# Antibody Fv replacements against an Rrf2 family regulator

The target is a bacterial Rrf2 family transcriptional regulator.

Target sequence: MKISTKGRYALRVLMDVALHDNGDYISLKDISTRQDITIKYLEQIVSSLSKSGYLISMRGNNGGYRLAMEPKDCNIGEMLRAIEGNLNPVECVAGDTGIGCPLSNSCTTLPFWKGLDEVVNNYINSYTLQDLIDQN

Starting Fv, with heavy (H:) and light (L:) chains each numbered sequentially: VH: QVELVQSGAEVKKPGESLKISCKGSGYTFTDFFIGWVRQAPGKGLEWMGIINPKNSLTRYSPSFQGQVTISADKSISTAYLQWSSLKASDTAMYYCARLDVEEYPWALDYWGQGTLVTVSS VL: DIALTQPASVSGSPGQSITISCTGTSSDIGRYDLVSWYQQHPGKAPKLMIYEVSKRPSGVSNRFSGSKSGNTASLTISGLQAEDEADYYCSSLAGYITKRVFGGGTKLTVL

Predicted starting complex, target first:
């Protein structure tokens, strides 16, 4: 299981906006410079975060991005799933999609994968953006 | 053409539950947020909260947190506002509105016709 | 708690210009440019007239204009017409999406 570049950068962008939050919009150029992310790729990340409800955007020369919610209300597991779709370690533990392992009732390794999925979900769901800010 | 069609007027007693609906058409429903706005009789507009139908991200105004449930079923392009136990003070017109993040950033660009909810003994 | 103050009513004659004020604070209107204006005729749903302080959505007459100075946003209607008689609400998205507020509304009467 691997968090994509998109998920990692989305988290870095949210952290950057949160750490520099003074109530004003944060420019794309400033985020790009601080995070060493190309403007072109950063545009994809911030567009995804805005459409998902994690950033508020404003166009124009004085535009940019700011948080759409308080950091304490920004659940990391929820955010990562919004960006990545799902984070299941294997298909067999995919939730209510109906695309589970075809042999789930007879698969001898399924309890192991369910355990891993539970640990991952418990971990990422236990953090808010504020928790990550507080660790810095 | 973009259209939000809400369920019909409701007359209820205190303590009853209610779920009203807002169906979007003429656009890709999951590309826009749906917001809910209350208007008590003869009063102004009050922001209630928002849902992103794509991922079910839901946020409430502090005044309405814990008082209502906002939800959506993207398979039928419909958002919902729900009470578990109505109060007489819930008597109001309830509007759903589409919230754009791209063309008209964070503005309520299309509104439903409203659902009148009357709660009386 | 954020409150936006509008006059309860304004009036004007056909052809005149009128201005409706919406006063907030340095923490909302004074800081952010996510101010929008809504027109509501009796018994009808609101309609978006202005977004981002001063921009008009497609299909809104250029007789409607918006501006902001300090903590006050303004809606100006030029060439006033009878059909402009309605309630007008400002709205600000201050800080987070949970903190959207509406003004108390202004009843415009066309004499």
């Amino acid at each position: 299981m691997k968090i994509s570049t998109k998920g990692r950068y989305a988290l870095r962008v949210l952290m950057d906006v949160a750490l520099h939050d003074n109530g004003d919009y944060i420019s794309l150029k400033d985020i790009s410079t601080r995070q060493d992310i190309t403007i072109k790729y950063l545009e994809q990340i911030v567009s995804s975060l805005s459409k998902s409800g994690y950033l508020i955007s404003m166009r124009g020369n004085n535009g940019g991005y700011r948080l759409a919610m308080e950091p304490k209300d920004c659940n990391i597991g929820e955010m990562l799933r919004a960006i990545e779709g799902n984070l299941n370690p294997v298909e067999c533990v995919a939730g209510d999609t109906g695309i589970g392992c075809p042999l789930s009732n007879s698969c001898t390794t399924l309890p192991f994968w369910k355990g891993l999925d539970e640990v991952v979900n418990n971990y990422i769901n236990s953090y808010t953006l504020q928790d990550l800010i507080d660790q810095n | 053409q973009v259209e939000l069609v809400q369920s019909g007027a409701e007359v209820k007693k205190p303590g009853e539950s209610l779920k009203i609906s807002c169906k979007g058409s003429g656009y890709t429903f999951t590309d826009f947020f749906i917001g809910w706005v209350r208007q008590a009789p003869g009063k102004g507009l009050e922001w209630m909260g928002i849902i992103n139908p794509k991922n079910s991200l839901t946020r409430y105004s502090p005044s309405f947190q814990g008082q209502v449930t906002i939800s959506a079923d993207k398979s039928i392009s419909t958002a919902y506002l729900q009470w578990s136990s109505l109060k007489a003070s819930d008597t109001a017109m309830y509007y759903c509105a589409r919230l754009d993040v791209e063309e008209y950033p964070w503005a309520l660009d299309y509104w439903g016709q409203g659902t009148l909810v009357t709660v009386s003994s | 708690d954020i409150a936006l103050t509008q006059p309860a009513s304004v009036s004007g004659s056909p052809g005149q210009s009128i201005t409706i004020s919406c006063t907030g604070t340095s923490s909302d209107i004074g800081r952010y440019d996510l101010v929008s204006w809504y027109q509501q005729h009796p018994g009808k749903a609101p309609k978006l007239m202005i977004y981002e302080v001063s921009k008009r959505p497609s299909g809104v007459s250029n007789r409607f204009s918006g501006s902001k100075s300090g903590n006050t946003a303004s809606l100006t209607i030029s060439g006033l017409q009878a059909e402009d008689e309605a309630d007008y609400y400002c709205s600000s998205l201050a800080g987070y999406i949970t903190k959207r507020v509406f003004g108390g509304g202004t009843k415009l009467t066309v004499l």

All structures and binding outcomes here are computed predictions, with no measurements behind them.

## 1. L:Arg31Glu

With L:Arg31Glu, the binder is predicted to grip the target far worse than the starting design, which remains the baseline. In CDR-L1, the arginine hydrogen-bonds to the backbone of target Asn22 and rests against Gly23. The variant has no reliable pose, so its contacts cannot be read. One possible cause is repulsion between the new carboxylate and nearby target Asp24.

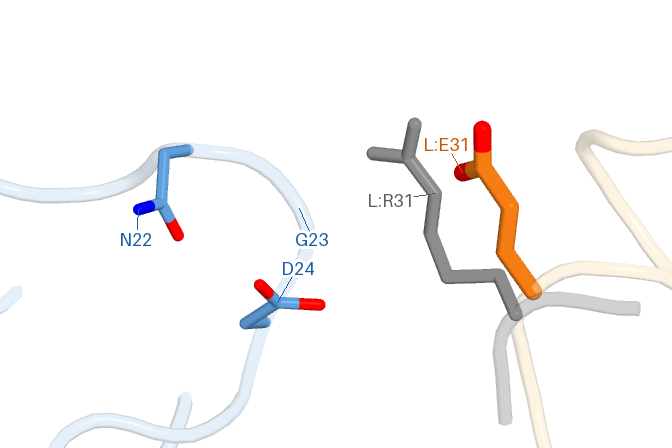
L:Arg31Glu, with the old side chain in gray, the new one in orange, and target Asn22, Gly23 and Asp24 in blue. Only one of the repeated predictions is pictured each time, with dashes for its possible hydrogen bonds; the description keeps to bonds found in a majority of the models.

## 2. H:Phe33Trp + L:Tyr96Ile

The H:Phe33Trp + L:Tyr96Ile variant, modelled with the target, seems a weaker binder and is dropped. Tryptophan keeps the CDR-H1 contact with target Gly53. In CDR-L3, tyrosine lies along target Leu67, Ala68, Met69 and Glu70, whereas the smaller isoleucine reaches only Ala68 and Met69. Hydrogen bonds to target Ser52 and Arg66 and packing against Lys51 are lost elsewhere. Reduced coverage may explain the decline, though neither replacement is isolated.

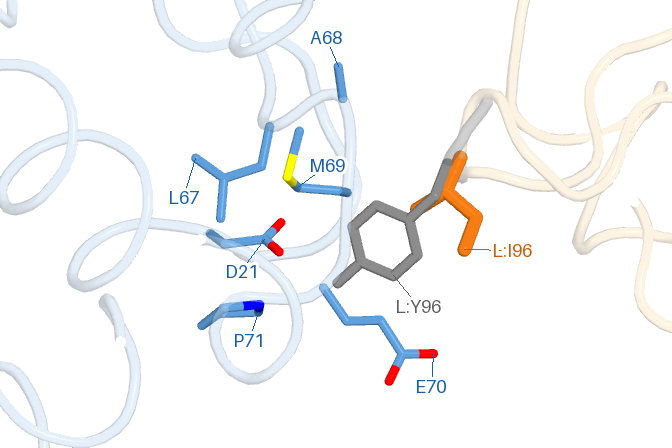
L:Tyr96Ile beside target Asp21 and the stretch from Leu67 to Pro71.

## 3. H:Leu57Ile + L:Leu34Met

The predicted effect of H:Leu57Ile + L:Leu34Met on binding is detrimental. H:Leu57, in CDR-H2, sits against target Gly53 and Met69, while isoleucine only grazes Tyr54 and Glu78. The CDR-L1 methionine firms up a marginal contact with target Ile56, but H:Asn52 and H:Asn55 lose their bonds to target Ser52, and L:Leu93 its bond to Arg66. Isoleucine branches closer to the backbone, which may unsettle CDR-H2.

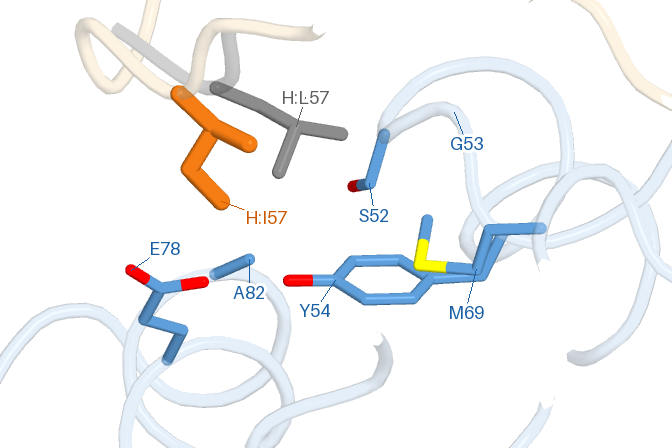
H:Leu57Ile with target Gly53, Tyr54, Met69 and Glu78.

## 4. H:Phe33Val + L:Arg31Glu

For H:Phe33Val + L:Arg31Glu, the computed binding verdict is strongly unfavorable. The pair removes both the ring lying on target Gly53 and the arginine that meets Asn22 and Gly23, and no dependable pose emerges. The glutamate does this alone in trial 1, so little can be concluded about valine.

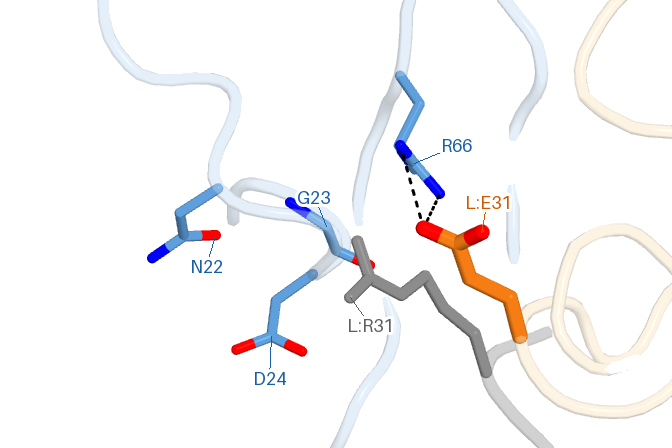
L:Arg31Glu with target Asn22, Gly23, Asp24 and Arg66.

## 5. H:Thr58Ile + L:Tyr32Phe

After H:Thr58Ile + L:Tyr32Phe, predicted affinity is improved, and the variant becomes the baseline. Neither residue at H:58, in CDR-H2, holds a steady target contact. Without its hydroxyl, the L:32 ring gives up its hydrogen bond and packing at target Gly23 and lies against Tyr25, still touching Arg66.

Elsewhere, H:Trp106 gains hydrogen bonds to target Ser57, and H:Val101 moves from Lys51 to Ser50. H:Arg59 loses its salt bridge to target Glu78, and L:Arg31 its bond to Asn22. The gain may reflect this broad resettling and cannot be assigned to either replacement.

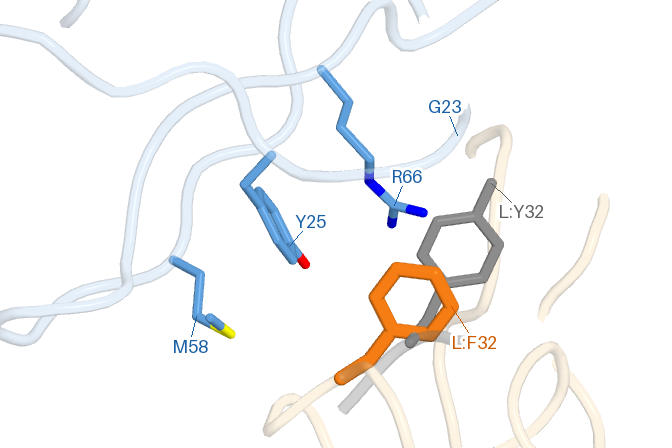
L:Tyr32Phe among target Gly23, Tyr25, Met58 and Arg66.

## 6. H:Glu102Asp + L:Gly95Lys

Following H:Glu102Asp + L:Gly95Lys, predicted affinity increases over the baseline, and both replacements are carried forward. In CDR-H3, the shorter acid trades packing and a salt bridge with target Lys51 for faint contact with Lys51 and Arg59. In CDR-L3, lysine keeps the backbone hydrogen bond to target Arg66 and adds a salt bridge to Asp21.

L:Ile97 gains packing against target Ile56 and Ala68, H:Val101 returns from Ser50 to Lys51, and H:Trp106 loses its Ser57 bonds. A better-seated CDR-L3 is a plausible cause, but the two replacements are not separated.

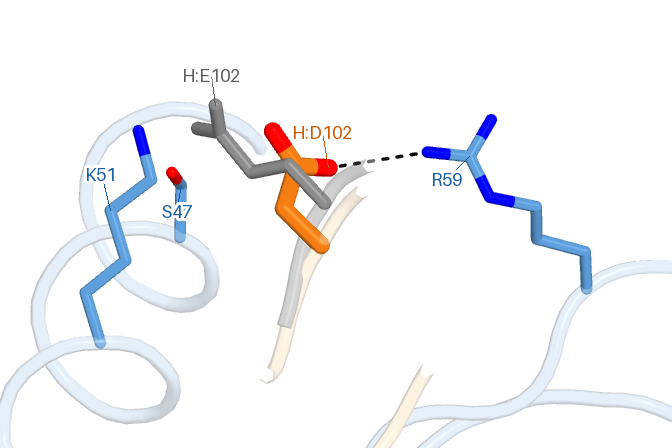
H:Glu102Asp with target Ser47, Lys51 and Arg59.

## 7. H:Asn52Tyr + H:Asp102Gly

With H:Asn52Tyr + H:Asp102Gly, the binder is expected to hold the target less well. The CDR-H2 asparagine hydrogen-bonds to the backbone of target Lys51 and Ser52, at the end of a helix. Tyrosine leans on both but bonds only to Lys51. Glycine at H:102 leaves just a faint contact with target Arg59. Either the missing bond or the loss of an acid near two basic residues could be responsible.

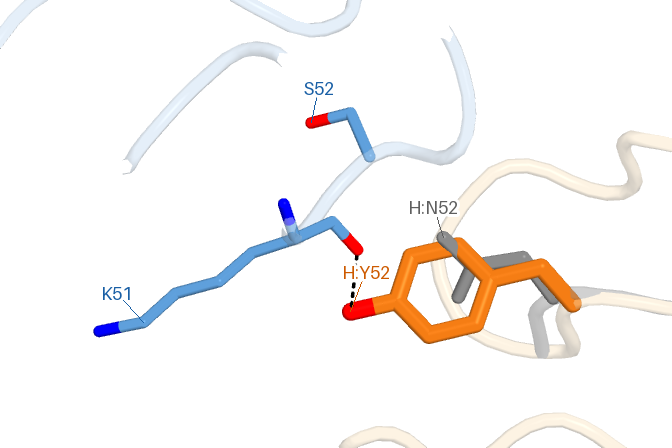
H:Asn52Tyr beside target Lys51 and Ser52.

## 8. L:Leu93Val + L:Tyr96Leu

Modelled in complex, the L:Leu93Val + L:Tyr96Leu variant appears a much weaker binder. In the baseline, L:Leu93 touches target Ile56 and L:Tyr96 spans Leu67 to Glu70. The variant cannot be placed with confidence. Shrinking both side chains probably removes too much CDR-L3 packing, which agrees with trial 2, although the tyrosine is not replaced alone in either.

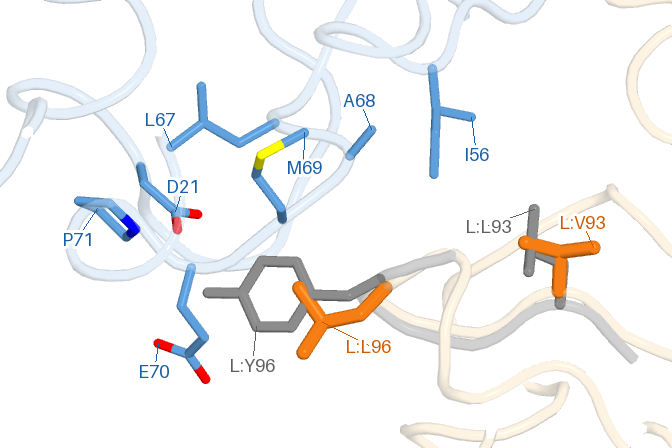
L:Leu93Val + L:Tyr96Leu with target Asp21, Ile56 and Leu67 to Pro71.

## 9. L:Phe32His

The computed effect of L:Phe32His on binding is neutral, so the baseline keeps phenylalanine. Histidine stays against target Tyr25 and adds a hydrogen bond to it, but no longer packs against Arg66. The polar gain and the packing loss may roughly cancel.

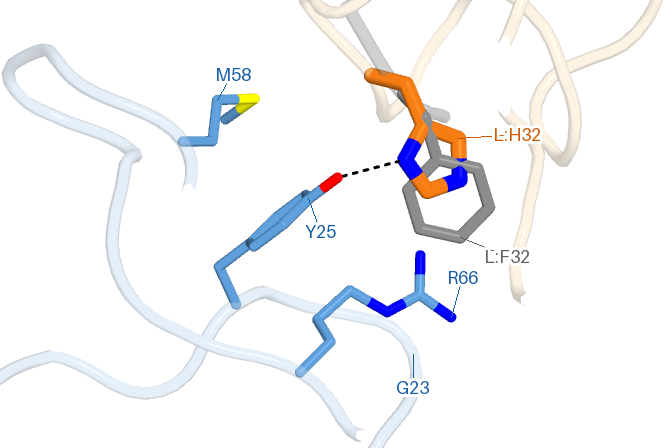
L:Phe32His among target Gly23, Tyr25, Met58 and Arg66.

## 10. L:Asp33Ile

For L:Asp33Ile, the predicted binding verdict is unfavorable. The CDR-L1 aspartate rests against target Met58, whereas isoleucine finds no lasting contact. New packing between L:Phe32 and target Gly23 does not make up the difference. A hydrophobic residue might seem a natural partner for methionine, but the shape or polarity of aspartate may be what positions this part of the loop.

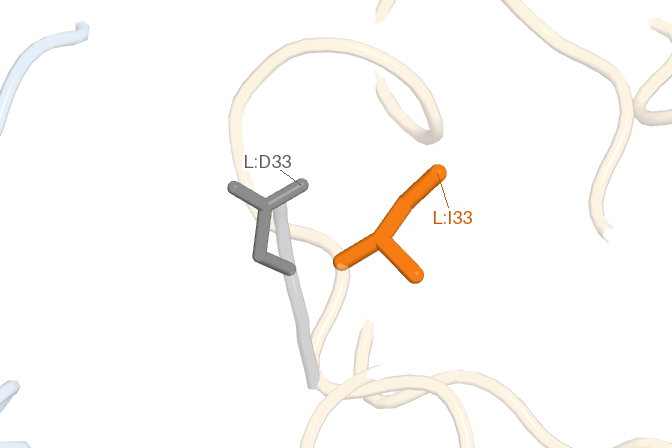
L:Asp33Ile, with the old binder laid onto the new pose and no target residue near enough to draw.

## 11. H:Phe33Tyr + H:Val101Phe

After H:Phe33Tyr + H:Val101Phe, predicted affinity is greatly worsened. Both original residues pack against target Lys51, and both replacements lose that packing. Tyrosine stays on target Gly53 and hydrogen-bonds to the backbone of Ser50 and Gly53, while the bulky CDR-H3 phenylalanine only skims Ser50, Lys51 and Arg59. The added hydrogen bonds apparently cannot offset a poorer fit against this helix.

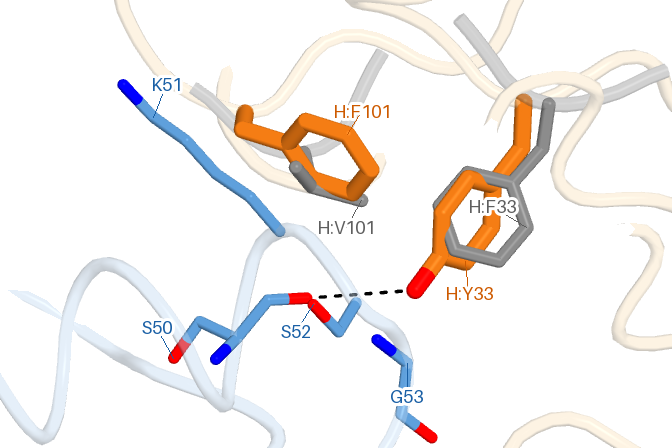
H:Phe33Tyr + H:Val101Phe with target Ser50, Lys51, Ser52 and Gly53.

## 12. H:Val101Ala + H:Trp106Tyr

Relative to the baseline, computed affinity decreases following H:Val101Ala + H:Trp106Tyr. Alanine loses the packing against target Lys51 and merely brushes Ser50 and Ser57. Tyrosine, also in CDR-H3, keeps the contact with target Ile56 and bonds to the Ser57 backbone, but L:Ile97 comes off Ile56. Despite new contacts at target Ser52 and Gly23, the smaller pair seems to fill the interface less well.

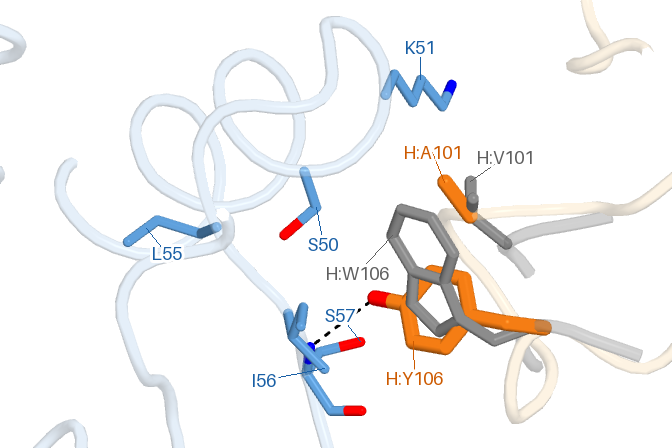
H:Val101Ala + H:Trp106Tyr with target Ser50, Lys51, Leu55, Ile56 and Ser57.

## 13. L:Glu52Leu + L:Lys95Ser

With L:Glu52Leu + L:Lys95Ser, the predicted grip on the target is about the same, and the baseline stands. In CDR-L2, glutamate only grazes target Met58 and Arg59; leucine settles against Met58, while L:Asp33 loses that contact. Serine gives up the salt bridge to target Asp21 but retains the backbone bond to Arg66. The salt bridge therefore looks dispensable, unless the leucine compensates for it.

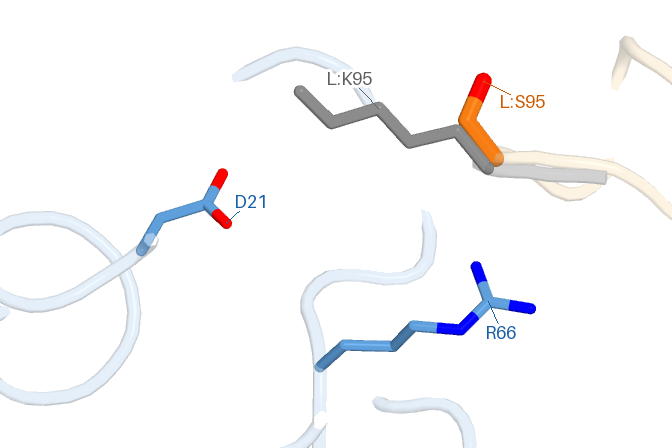
L:Lys95Ser with target Asp21 and Arg66.

## 14. H:Asn52Ser

The modelled effect of H:Asn52Ser on binding is neutral, and asparagine stays. The shorter serine loses the hydrogen bonds to the backbone of target Lys51 and Ser52, and CDR-L3 loses contacts with Asp21 and Leu67. New hydrogen bonds from H:Trp106 to target Ser57 and from the L:Phe32 backbone to target Tyr25 may balance these losses.

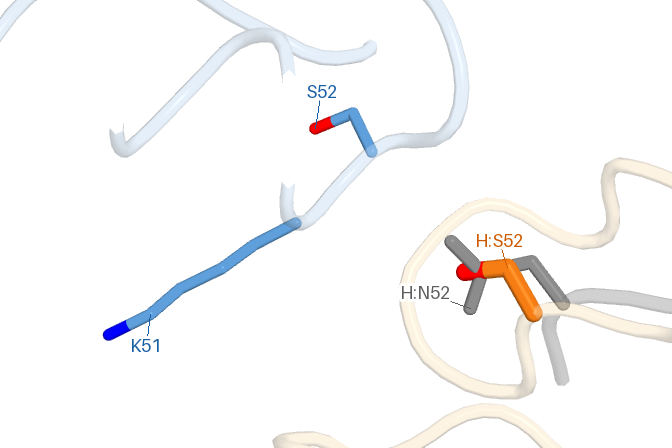
H:Asn52Ser beside target Lys51 and Ser52.

## 15. L:Arg31Leu

For L:Arg31Leu, the computed binding verdict is neutral, and the replacement is not kept. In this baseline the arginine hardly reaches target Gly23, and leucine makes no stable contact. A positive charge thus seems unnecessary here. This suggests that trial 1 suffers from adding an acid near target Asp24, although the two baselines differ.

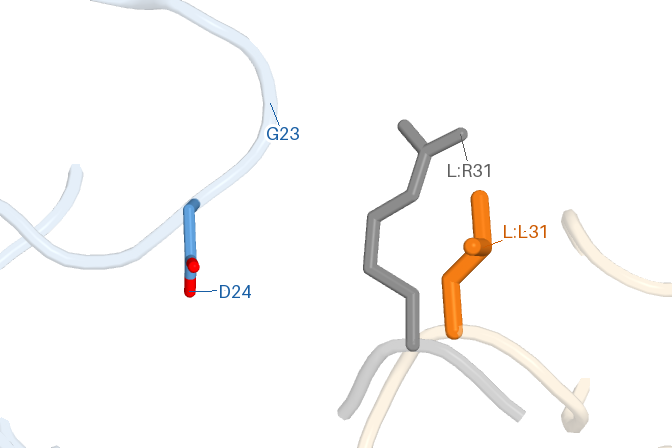
L:Arg31Leu with target Gly23 and Asp24.

## 16. H:Trp106Phe + L:Glu52Trp

After H:Trp106Phe + L:Glu52Trp, predicted affinity is sharply worsened. Phenylalanine still meets target Ile56, and the new tryptophan lies on Met58 as L:Asp33 loses it. These contacts do not explain so large a drop, since a similar exchange at Met58 is tolerated in trial 13. The smaller ring at H:106, which cannot donate a hydrogen bond, and the bulk at L:52 are both possible causes.

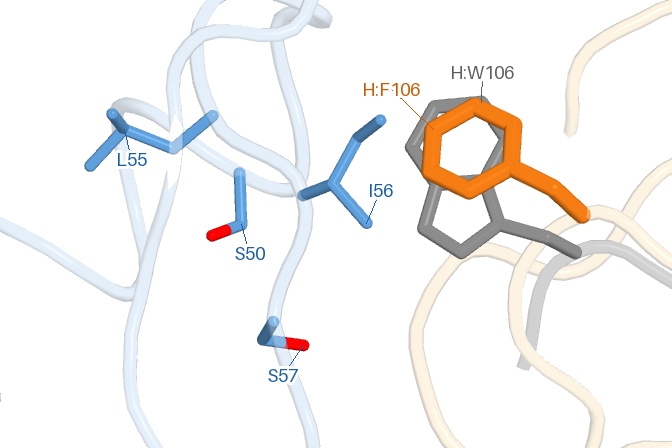
H:Trp106Phe with target Ser50, Leu55, Ile56 and Ser57.

## 17. L:Phe32Asn

Following L:Phe32Asn, predicted affinity increases, making this variant the baseline. The small amide exchanges ring packing against target Tyr25 and Arg66 for a hydrogen bond to Tyr25. H:Phe33 gains contact with target Ser52, and H:Trp106 with Leu55 and the Ser57 backbone, while L:Lys95 loses its Asp21 salt bridge. Histidine also bonds to Tyr25 without a net gain, so asparagine's smaller size may matter, perhaps by letting the heavy chain settle closer.

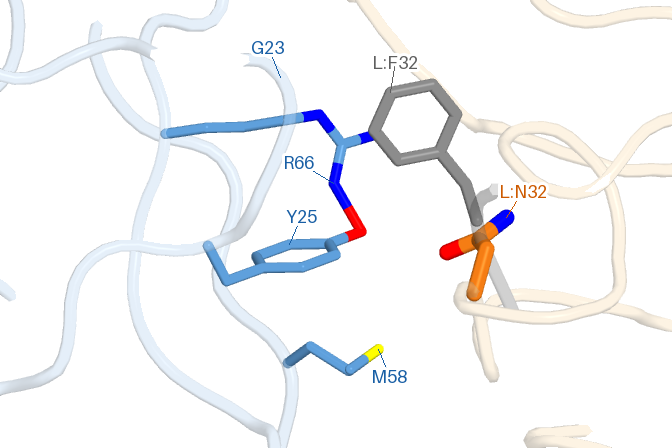
L:Phe32Asn among target Gly23, Tyr25, Met58 and Arg66.

## Final design

The best design comes from trial 17 and is predicted to bind far better than the start, with a confidently modelled interface. It carries H:Thr58Ile + H:Glu102Asp + L:Tyr32Asn + L:Gly95Lys.

Final sequence: VH: QVELVQSGAEVKKPGESLKISCKGSGYTFTDFFIGWVRQAPGKGLEWMGIINPKNSLIRYSPSFQGQVTISADKSISTAYLQWSSLKASDTAMYYCARLDVDEYPWALDYWGQGTLVTVSS VL: DIALTQPASVSGSPGQSITISCTGTSSDIGRNDLVSWYQQHPGKAPKLMIYEVSKRPSGVSNRFSGSKSGNTASLTISGLQAEDEADYYCSSLAKYITKRVFGGGTKLTVL

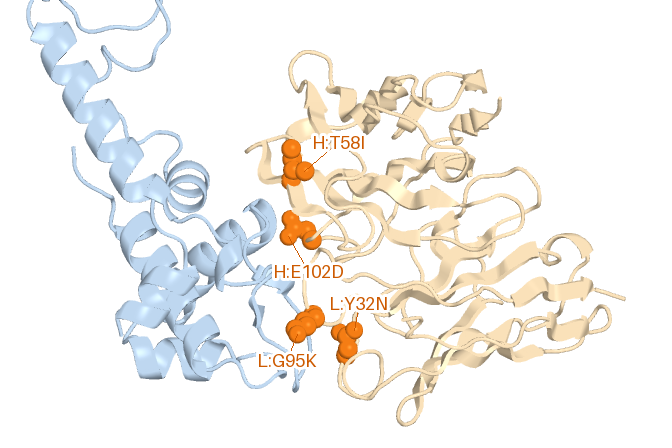
The whole final complex, with the target in pale blue, the binder in pale orange and the side chains that differ from the start as orange spheres.

## What this target wants from a binder

The predictions favor large hydrophobic side chains over the target's strands and adjoining loop. H:Trp106 and L:Leu93 cover target Ile56, with the indole also bonding to Ser57, and L:Tyr96 spans Ala68 to Glu70. The CDR-L3 backbone adds hydrogen bonds to target Arg66 and Ala68.

Around target Lys51 to Gly53, the favored residues are phenylalanine at H:33, leucine at H:57 and valine at H:101, with a small polar side chain at H:52 and H:Asn55 bonding to the target backbone. In the final model, H:Asp102 pairs with target Lys51 and L:Glu52 with Arg59. CDR-L1 does best with a small amide at L:32 facing target Tyr25 and aspartate at L:33 beside Met58. Positive charges at L:31 and L:95 appear optional.

The predictions most directly disfavor glutamate at L:31 and isoleucine at L:33. On the less certain evidence of paired replacements, they also argue against shrinking L:Leu93, L:Tyr96 or H:Trp106, resizing H:Phe33 or H:Val101, and changing the branching at H:57.